# Substitutions at the interface between an antibody Fv and AriR

The starting design was an antibody Fv directed at the two-component-system connector protein AriR from Gammaproteobacteria. All structures and binding outcomes described here were predicted computationally, and none was measured.

Target sequence: MMVKMMNTAITQQPDIYSALPDHVLSDYFRHAGDALAEEAMVLGAAIRHILIKGEHINNKNIILSLIQTLEVTDDIVHADVIRKTLEIVVGHTIDDI

Starting design: VH: QVQLVQSGAEVKKPGSSVKVSCKASGYSFGVPLYHWVRQAPGQGLEWMGIILPDVQFAYYNQRFKGRVTITADESTSTAYMELSSLRSEDTAVYYCARRDVGLPGSNYWGQGTLVTVSS VL: DIVMTQTPLSLSVTPGQPASISCRSSQSLLEDNGNNYLHWYLQKPGQSPQLLIYKASNRASGVPDRFSGSGSGTDFTLKISRVEAEDVGVYYCMQLVQVPLTFGQGTKLEIK

Predicted structure:
């Protein structure tokens, strides 16, 4: 399928989901569309946080970033979005971390 | 306000296991997040791990890799910490601490549980 | 691991006088959202730790306004404007930027 898309797709920058090594997780968010729009923004912030720190993007580091944010979040509405994002990532993570 | 009550002191032999409980009571609007922290006699605080019972996720300090298990029972509002393959250097007071996510500045500590490991 | 270094490790203060405790981290605790992920705790003699200051400068519920926190990045300070007898104990800073969560070694405050 990569060959079919090469001529047209090259003009677009990779989205944050293309940085995820876990393709099942990234497809889950892409398929959900607007239903998980706030959770996708939280996931994107976690990925950017990992990249700024110079760490590898993997589900373990995403979970740890979300927990760090959740630990210090004072807004219960935002905390609920973070918690839901964390639940999704944990549910897609096979290994104990 | 939330109160945390831990299980009583224990005396253990090297190589055995201990399971400390931490029962929560009282009202909170937030989502509980528990930490386990220990303190050896005359020493500082050492973080052992965290659990978010809502999603049944636990993460451990790698120093304790393979020896610590943190669990929670939401129906009884109780968190647990089990430490296996006990050594004399595991003698410490073990604390549970709780933050209620969504409530600014919330932080509750249990009274501590002394675990003594000796022959 | 992020190393947290407190100074002084001990101090003795005349009641009514100010006290100041420093905490330095081996890495920045300032995150992209503008918050410093550092807490201060007090452990009074024979008691569990209690939260004093969260996110570097916010007083926890029930903490007197004579306690204040400041600093950013790698350097943080806890100040007590007028020390009282009930303030005796060991003060700890803790970082929440990176697991494992780590504490400073503690600062013991005593009354002269």
């Amino acid at each position: 399928m990569m060959v079919k898309m090469m001529n047209t797709a090259i003009t677009q920058q990779p989205d944050i989901y293309s940085a995820l090594p876990d393709h099942v997780l990234s497809d889950y968010f892409r398929h959900a569309g607007d239903a998980l729009a706030e959770e996708a923004m939280v996931l994107g912030a976690a990925i950017r946080h990992i990249l700024i720190k110079g760490e590898h993007i993997n589900n373990k580091n995403i979970i740890l970033s979300l927990i760090q944010t959740l630990e210090v979040t004072d807004d219960i509405v935002h905390a609920d979005v973070i918690r839901k994002t964390l639940e999704i990532v944990v549910g897609h993570t096979i290994d104990d971390i | 306000q939330v109160q945390l009550v831990q299980s009583g002191a224990e005396v253990k032999k090297p190589g055995s296991s201990v399971k400390v409980s931490c029962k929560a009571s009282g009202y909170s609007f937030g989502v509980p997040l528990y930490h386990w922290v220990r303190q050896a006699p005359g020493q500082g605080l050492e973080w052992m791990g965290i659990i978010l019972p809502d999603v049944q996720f636990a993460y451990y300090n790698q120093r304790f890799k393979g020896r610590v298990t943190i669990t929670a029972d939401e129906s009884t509002s109780t968190a647990y910490m089990e430490l296996s393959s006990l050594r004399s250097e595991d003698t410490a007071v073990y604390y549970c601490a709780r933050r209620d996510v969504g409530l600014p500045g919330s932080n509750y500590w249990g009274q501590g549980t002394l675990v003594t490991v000796s022959s | 691991d992020i190393v947290m270094t407190q100074t002084p490790l001990s101090l003795s203060v005349t009641p009514g006088q100010p006290a100041s405790i420093s905490c330095r981290s081996s890495q920045s605790l300032l995150e992209d959202n503008g918050n410093n992920y550092l807490h201060w705790y007090l452990q009074k003699p024979g008691q569990s730790p209690q939260l004093l200051i969260y996110k570097a400068s916010n007083r926890a519920s029930g903490v007197p306004d004579r306690f204040s926190g400041s600093g950013s990045g790698t350097d943080f300070t806890l100040k007590i404007s007028r020390v009282e007898a009930e303030d005796v104990g060991v003060y700890y800073c803790m970082q929440l930027v990176q697991v494992p969560l780590t504490f400073g070694q503690g600062t013991k405050l005593e009354i002269k």

Binder residues are labelled HC (heavy chain) or LC (light chain) and numbered sequentially along each chain. Residues without a chain label belong to the target.

The Fv sat across a largely helical surface and the loop from Thr73 to Asp75. HC Phe57 and HC Tyr59 covered a hydrophobic patch that included Ile63, Leu64, Ile67 and Val90. HC His35 hydrogen-bonded to Glu71, HC Arg99 and LC Lys55 formed salt bridges with Asp74, and HC Asp54 paired with Arg83. The light chain also reached His49, Lys53, Gln68 and Val72. This design served as the first running best.

## 1. LC Tyr37Met/Leu96Tyr

The mutant with LC Tyr37Met/Leu96Tyr was predicted to bind about as avidly as the running best, and it was not retained. In CDR-L1, methionine kept the tyrosine's contact with Val72 but gave up Gln68. In CDR-L3, the new tyrosine lay against Glu71 as leucine had, so most of the local packing survived.

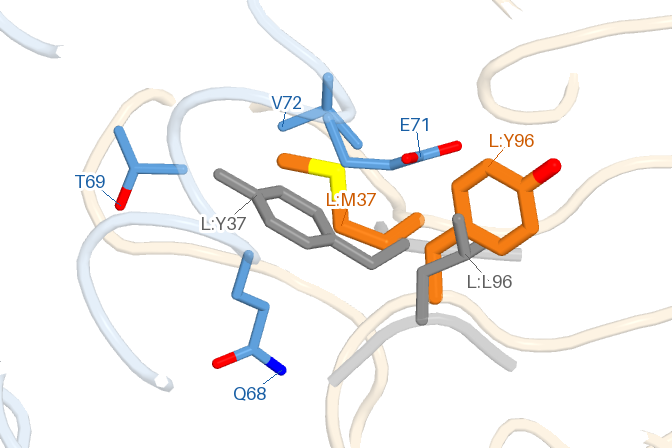
LC Tyr37Met/Leu96Tyr near Gln68, Thr69, Glu71 and Val72, with old side chains in gray, new ones in orange and target residues in blue. Throughout, dashed lines are the polar contacts of just the one model drawn; the description keeps to bonds found in a majority of the models.

## 2. LC Leu96Thr

With LC Leu96Thr, the modelled interaction was severely undermined. Leucine had rested against Glu71, whereas the mutant could not be placed reliably on the target. Since tyrosine had been tolerated here in the first mutant, threonine may have been too short to maintain that packing.

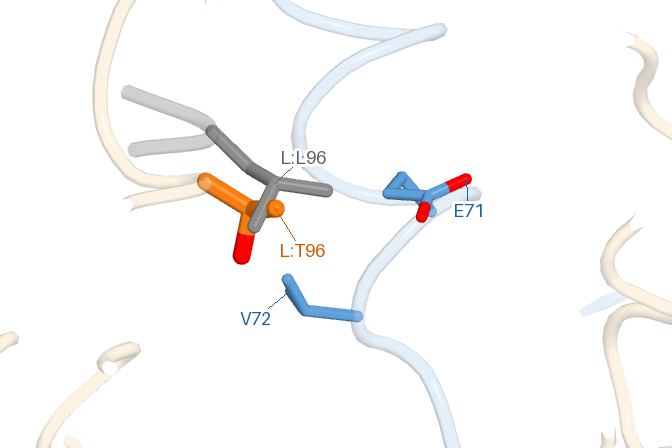
LC Leu96Thr beside Glu71 and Val72.

## 3. HC Leu33Phe/Tyr59Arg/Gly105Asp

With HC Leu33Phe/Tyr59Arg/Gly105Asp, the Fv ranked far below the running best as a predicted binder. HC Tyr59 in CDR-H2 had packed against Lys60, Leu64 and Ile97, while HC Leu33 and HC Gly105 had only grazed Glu71 and Asp74, respectively. No dependable complex emerged. Placing arginine near Lys60 and aspartate near Asp74 could have caused charge repulsion, but no single substitution could be blamed.

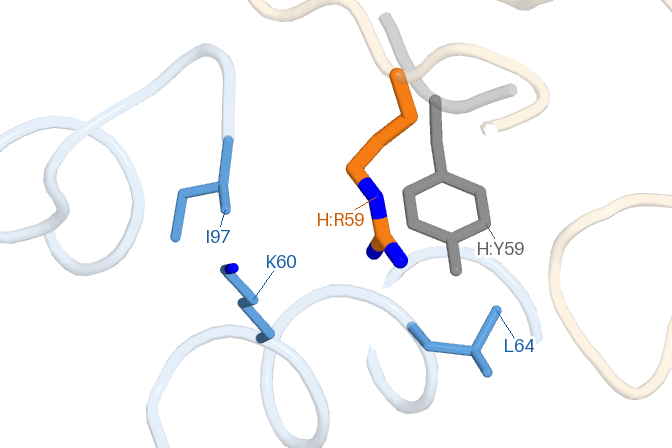
HC Tyr59Arg with Lys60, Leu64 and Ile97.

## 4. HC Val55Tyr/Arg99Lys and LC Val97Leu

Introducing HC Val55Tyr/Arg99Lys and LC Val97Leu sharply lowered predicted affinity, and left the binding geometry uncertain. HC Arg99 in CDR-H3 had bonded to the backbone of Glu71 and Thr73 while pairing with Asp74. Lysine keeps the charge but lacks the flat guanidinium group that suits such a network. Tyrosine might also have crowded the spot where HC Val55 met Glu87. LC Val97 had bonded to Lys53 and Gln68 through its backbone, which leucine could in principle still do.

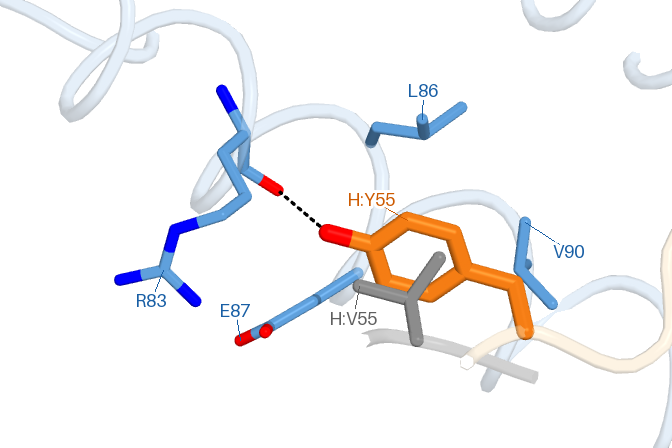
HC Val55Tyr among Arg83, Leu86, Glu87 and Val90.

## 5. LC Gln98Asn

The LC Gln98Asn substitution was roughly neutral for predicted affinity, so the starting design remained the running best. This CDR-L3 glutamine had scarcely reached Glu55, and the shorter asparagine hydrogen-bonded to Lys53 instead. Elsewhere, HC Phe57 lost contact with Val90 and LC Val99 with Leu64, possibly offsetting the new bond.

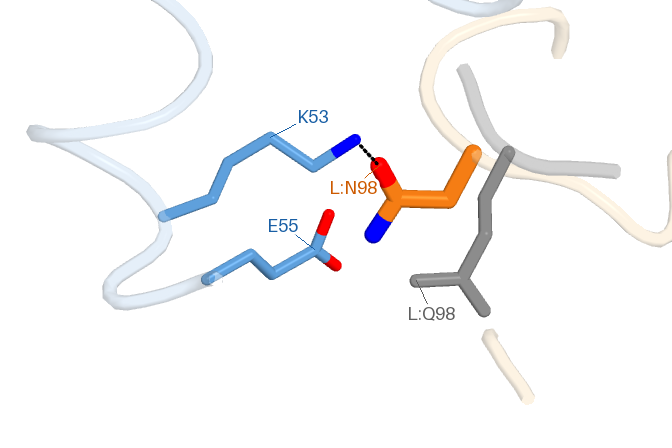
LC Gln98Asn near Lys53 and Glu55.

## 6. HC Leu33Met/Gln56Gly and LC Val97Ser

The mutant with HC Leu33Met/Gln56Gly and LC Val97Ser was expected to bind more avidly, and it became the running best. Where leucine had only brushed Glu71, HC Met33 in CDR-H1 packed against both Leu70 and Glu71. HC position 56 made no consistent target contact before or after. LC Ser97 kept the backbone hydrogen bond to Lys53, though the one to Gln68 was absent from this model. The longer reach of the flexible methionine offered a plausible explanation, but its contribution was not isolated.

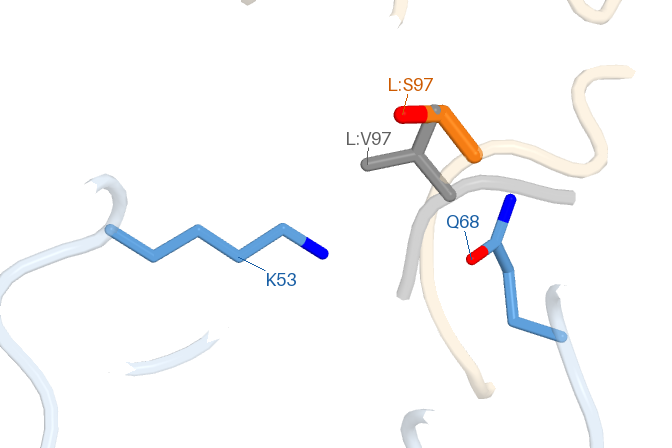
LC Val97Ser with Lys53 and Gln68.

## 7. LC Lys55His

Owing to LC Lys55His, the computed interaction was greatly weakened. The CDR-L2 lysine had formed a salt bridge with Asp74, and the mutant had no well-defined position on the target. Histidine is shorter and mostly uncharged at neutral pH, so it probably could not serve as a partner for this acidic loop residue.

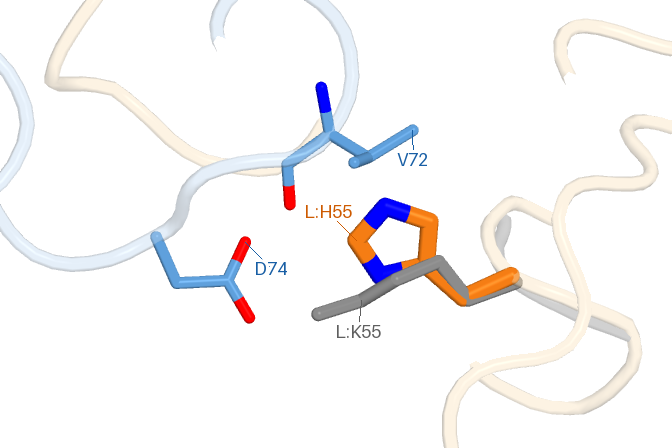
LC Lys55His near Val72 and Asp74.

## 8. HC Val55Tyr/Pro104Arg

With HC Val55Tyr/Pro104Arg, predicted binding fell far below that of the running best. HC Val55 had lain against Leu86 and Glu87, and HC Pro104 against Asp74, but the mutant's contacts could not be established. Arginine might have complemented Asp74, yet removing proline may have loosened CDR-H3. Both mutants carrying HC Val55Tyr fared badly, which cast suspicion on the bulky ring, although each contained other substitutions.

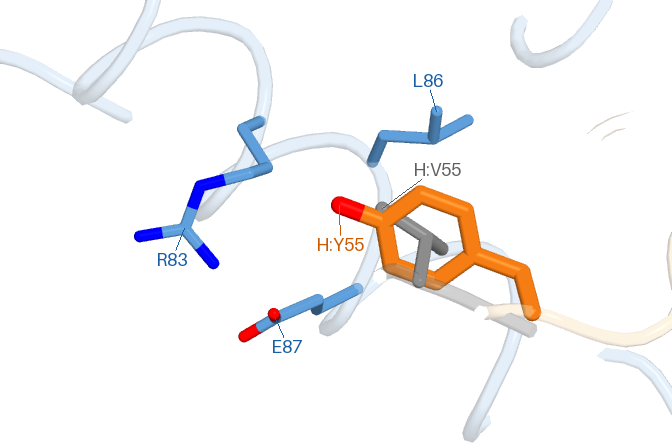
HC Val55Tyr beside Arg83, Leu86 and Glu87.

## 9. HC Arg99Phe

Introducing HC Arg99Phe lowered the expected affinity. In the running best, arginine had packed against Glu71 and hydrogen-bonded to the backbone of Glu71 and Thr73. The mutant gave no trustworthy arrangement, but a phenyl ring cannot donate those bonds, and their loss was a likely cause.

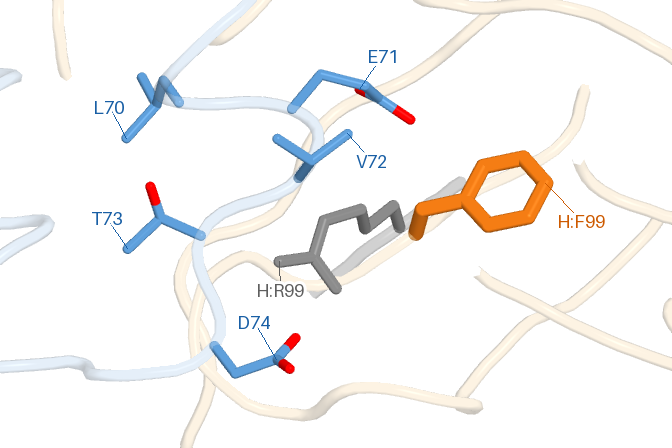
HC Arg99Phe, laid onto the earlier design's pose, with the target stretch from Leu70 to Asp74.

## 10. LC Asp32Trp

The LC Asp32Trp substitution made little difference to modelled affinity and was not kept. The CDR-L1 aspartate had touched Ile52, whereas tryptophan lay against His49. The much larger side chain apparently exchanged one contact for another of similar value.

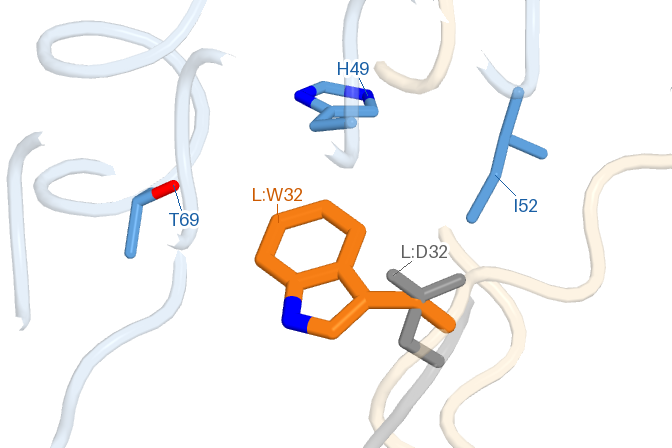
LC Asp32Trp with His49, Ile52 and Thr69.

## 11. LC Val99Phe

The mutant with LC Val99Phe was predicted to bind more avidly than the running best, and replaced it. Valine in CDR-L3 had reached only Leu64, while phenylalanine spanned Leu64, Ile67 and Gln68 on neighbouring helical turns. LC Lys55 also gained a hydrogen bond to the backbone of Val72. The ring probably helped by covering more of this partly hydrophobic helix face.

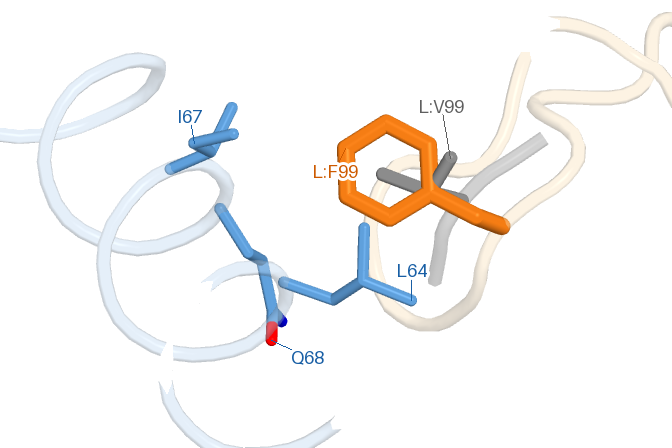
LC Val99Phe beside Leu64, Ile67 and Gln68.

## 12. HC Phe57Tyr/Val101Ala

Through HC Phe57Tyr/Val101Ala, the predicted interaction was strongly reinforced, and both substitutions were carried forward. HC Tyr57 kept the packing against Ile63, Ile67 and Val90. In CDR-H3, alanine settled against Leu70, where valine had only skimmed Leu70 and Ala79, and HC Val31 gained contacts with both of those residues. HC Asp54 exchanged its salt bridge with Arg83 for simple packing, but no longer lay close to the like-charged Glu87.

The smaller alanine may have let the heavy chain seat more closely. However, the two substitutions were not tested separately, and the contacts showed no specific role for the tyrosine hydroxyl.

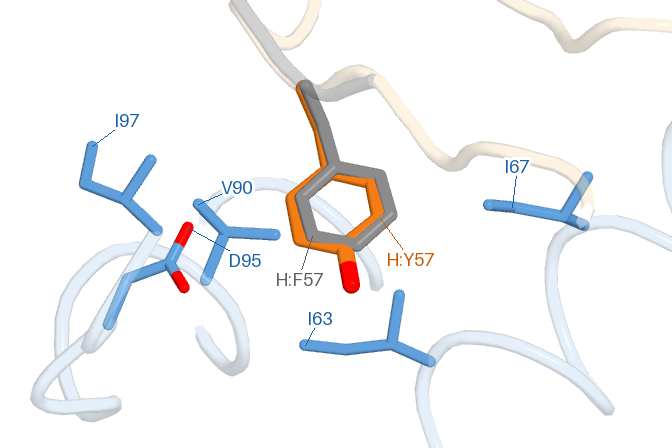
HC Phe57Tyr among Ile63, Ile67, Val90, Asp95 and Ile97.

## 13. HC His35Ile/Gly102Ala

With HC His35Ile/Gly102Ala, the Fv ranked below the running best in computed binding. Isoleucine lost the histidine's hydrogen bond to Glu71 and found no lasting contact in its place. HC Gly102 had made backbone-to-backbone bonds with Thr73 and Asp75, and alanine kept only the former while adding packing against Ile76. LC Lys55 gained packing against Val72, but HC Val31, HC Asp54 and HC Leu103 parted from Ala79, Arg83 and Ile76, respectively. Either substitution could have disturbed the fit around the target loop.

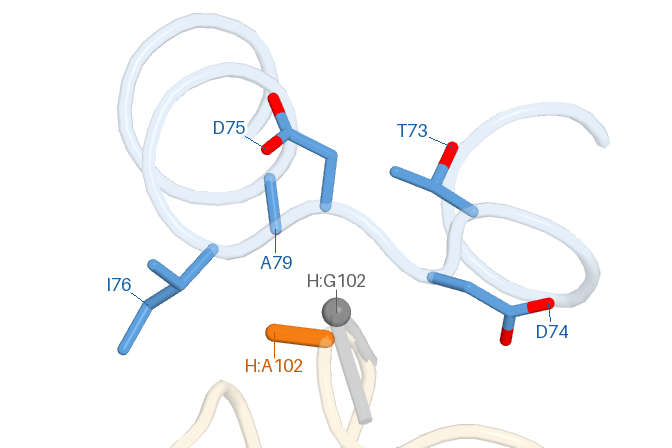
HC Gly102Ala with Thr73, Asp74, Asp75, Ile76 and Ala79.

## 14. HC Arg99His and LC Phe99Trp

Introducing HC Arg99His and LC Phe99Trp left predicted affinity about the same, and the running best stood. Histidine still packed against Glu71 and bonded to its backbone, but lost the arginine's links to Thr73 and Asp74. The contacts of HC Asp54 with Arg83 and HC Gly102 with Asp75 also disappeared. Tryptophan retained Leu64 and Ile67, adding packing against Gln68 and a hydrogen bond to the Leu64 backbone. Gains on the light chain may therefore have balanced losses on the heavy chain.

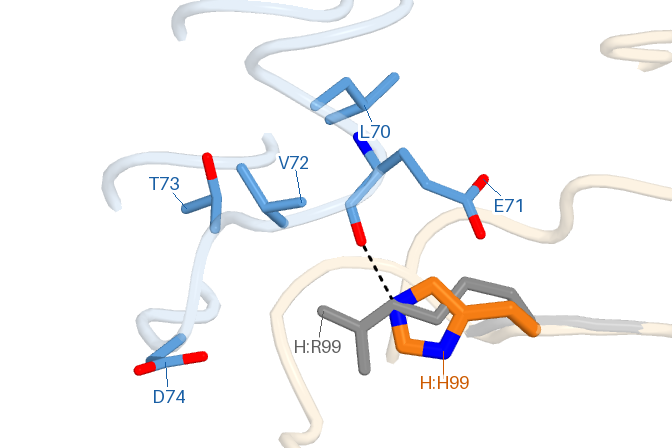
HC Arg99His beside the target stretch from Leu70 to Asp74.

## 15. HC Phe29Ser

The HC Phe29Ser substitution was essentially neutral for expected affinity and was not adopted. Both side chains made only glancing contact with Ile76, suggesting that this CDR-H1 position contributed little directly. HC Met33 gained a contact with Ile67 without evident benefit.

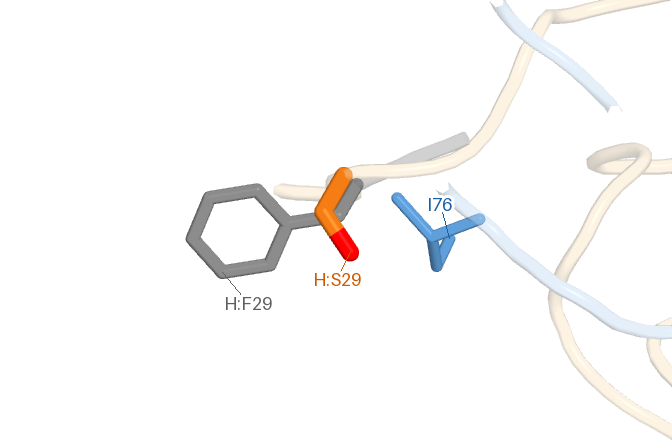
HC Phe29Ser near Ile76.

## The final design and the preferences of AriR

The best design overall was mutant 12, which had accumulated HC Leu33Met/Gln56Gly/Phe57Tyr/Val101Ala and LC Val97Ser/Val99Phe. It was predicted to bind far better than the starting design, and its interface was modelled with confidence.

Final design: VH: QVQLVQSGAEVKKPGSSVKVSCKASGYSFGVPMYHWVRQAPGQGLEWMGIILPDVGYAYYNQRFKGRVTITADESTSTAYMELSSLRSEDTAVYYCARRDAGLPGSNYWGQGTLVTVSS VL: DIVMTQTPLSLSVTPGQPASISCRSSQSLLEDNGNNYLHWYLQKPGQSPQLLIYKASNRASGVPDRFSGSGSGTDFTLKISRVEAEDVGVYYCMQLSQFPLTFGQGTKLEIK

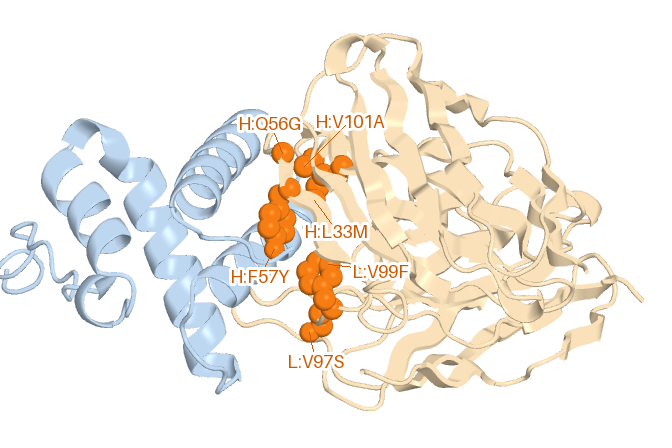
The final complex, with the target in pale blue, the binder in pale orange and side chains that differ from the start as orange spheres.

On the target's helices, the predictions favored broad hydrophobic coverage. This came from an aromatic ring at LC position 99 over Leu64 and Ile67, HC Tyr57 over Ile63, Ile67 and Val90, and HC Tyr59 over Lys60 and Leu64. Near Leu70, they favored a flexible methionine at HC position 33 and a small alanine at HC position 101, although both, like HC Tyr57, arrived with other substitutions.

Along the acidic stretch from Glu71 to Asp75, they favored positive charge and hydrogen bonding. LC Lys55 and HC Arg99 had the most direct support, with histidine at HC position 99 tolerated in the company of LC Trp99. HC His35 and HC Gly102 were supported as a pair, and LC position 96 appeared to need enough bulk to pack against Glu71.

The predictions argued against threonine at LC position 96, histidine at LC position 55 and phenylalanine at HC position 99. With less certainty, they also disfavored tyrosine at HC position 55 and like charges beside Lys60 or Asp74. HC position 29 and LC positions 32 and 98 accepted the substitutions tried with little predicted gain or loss.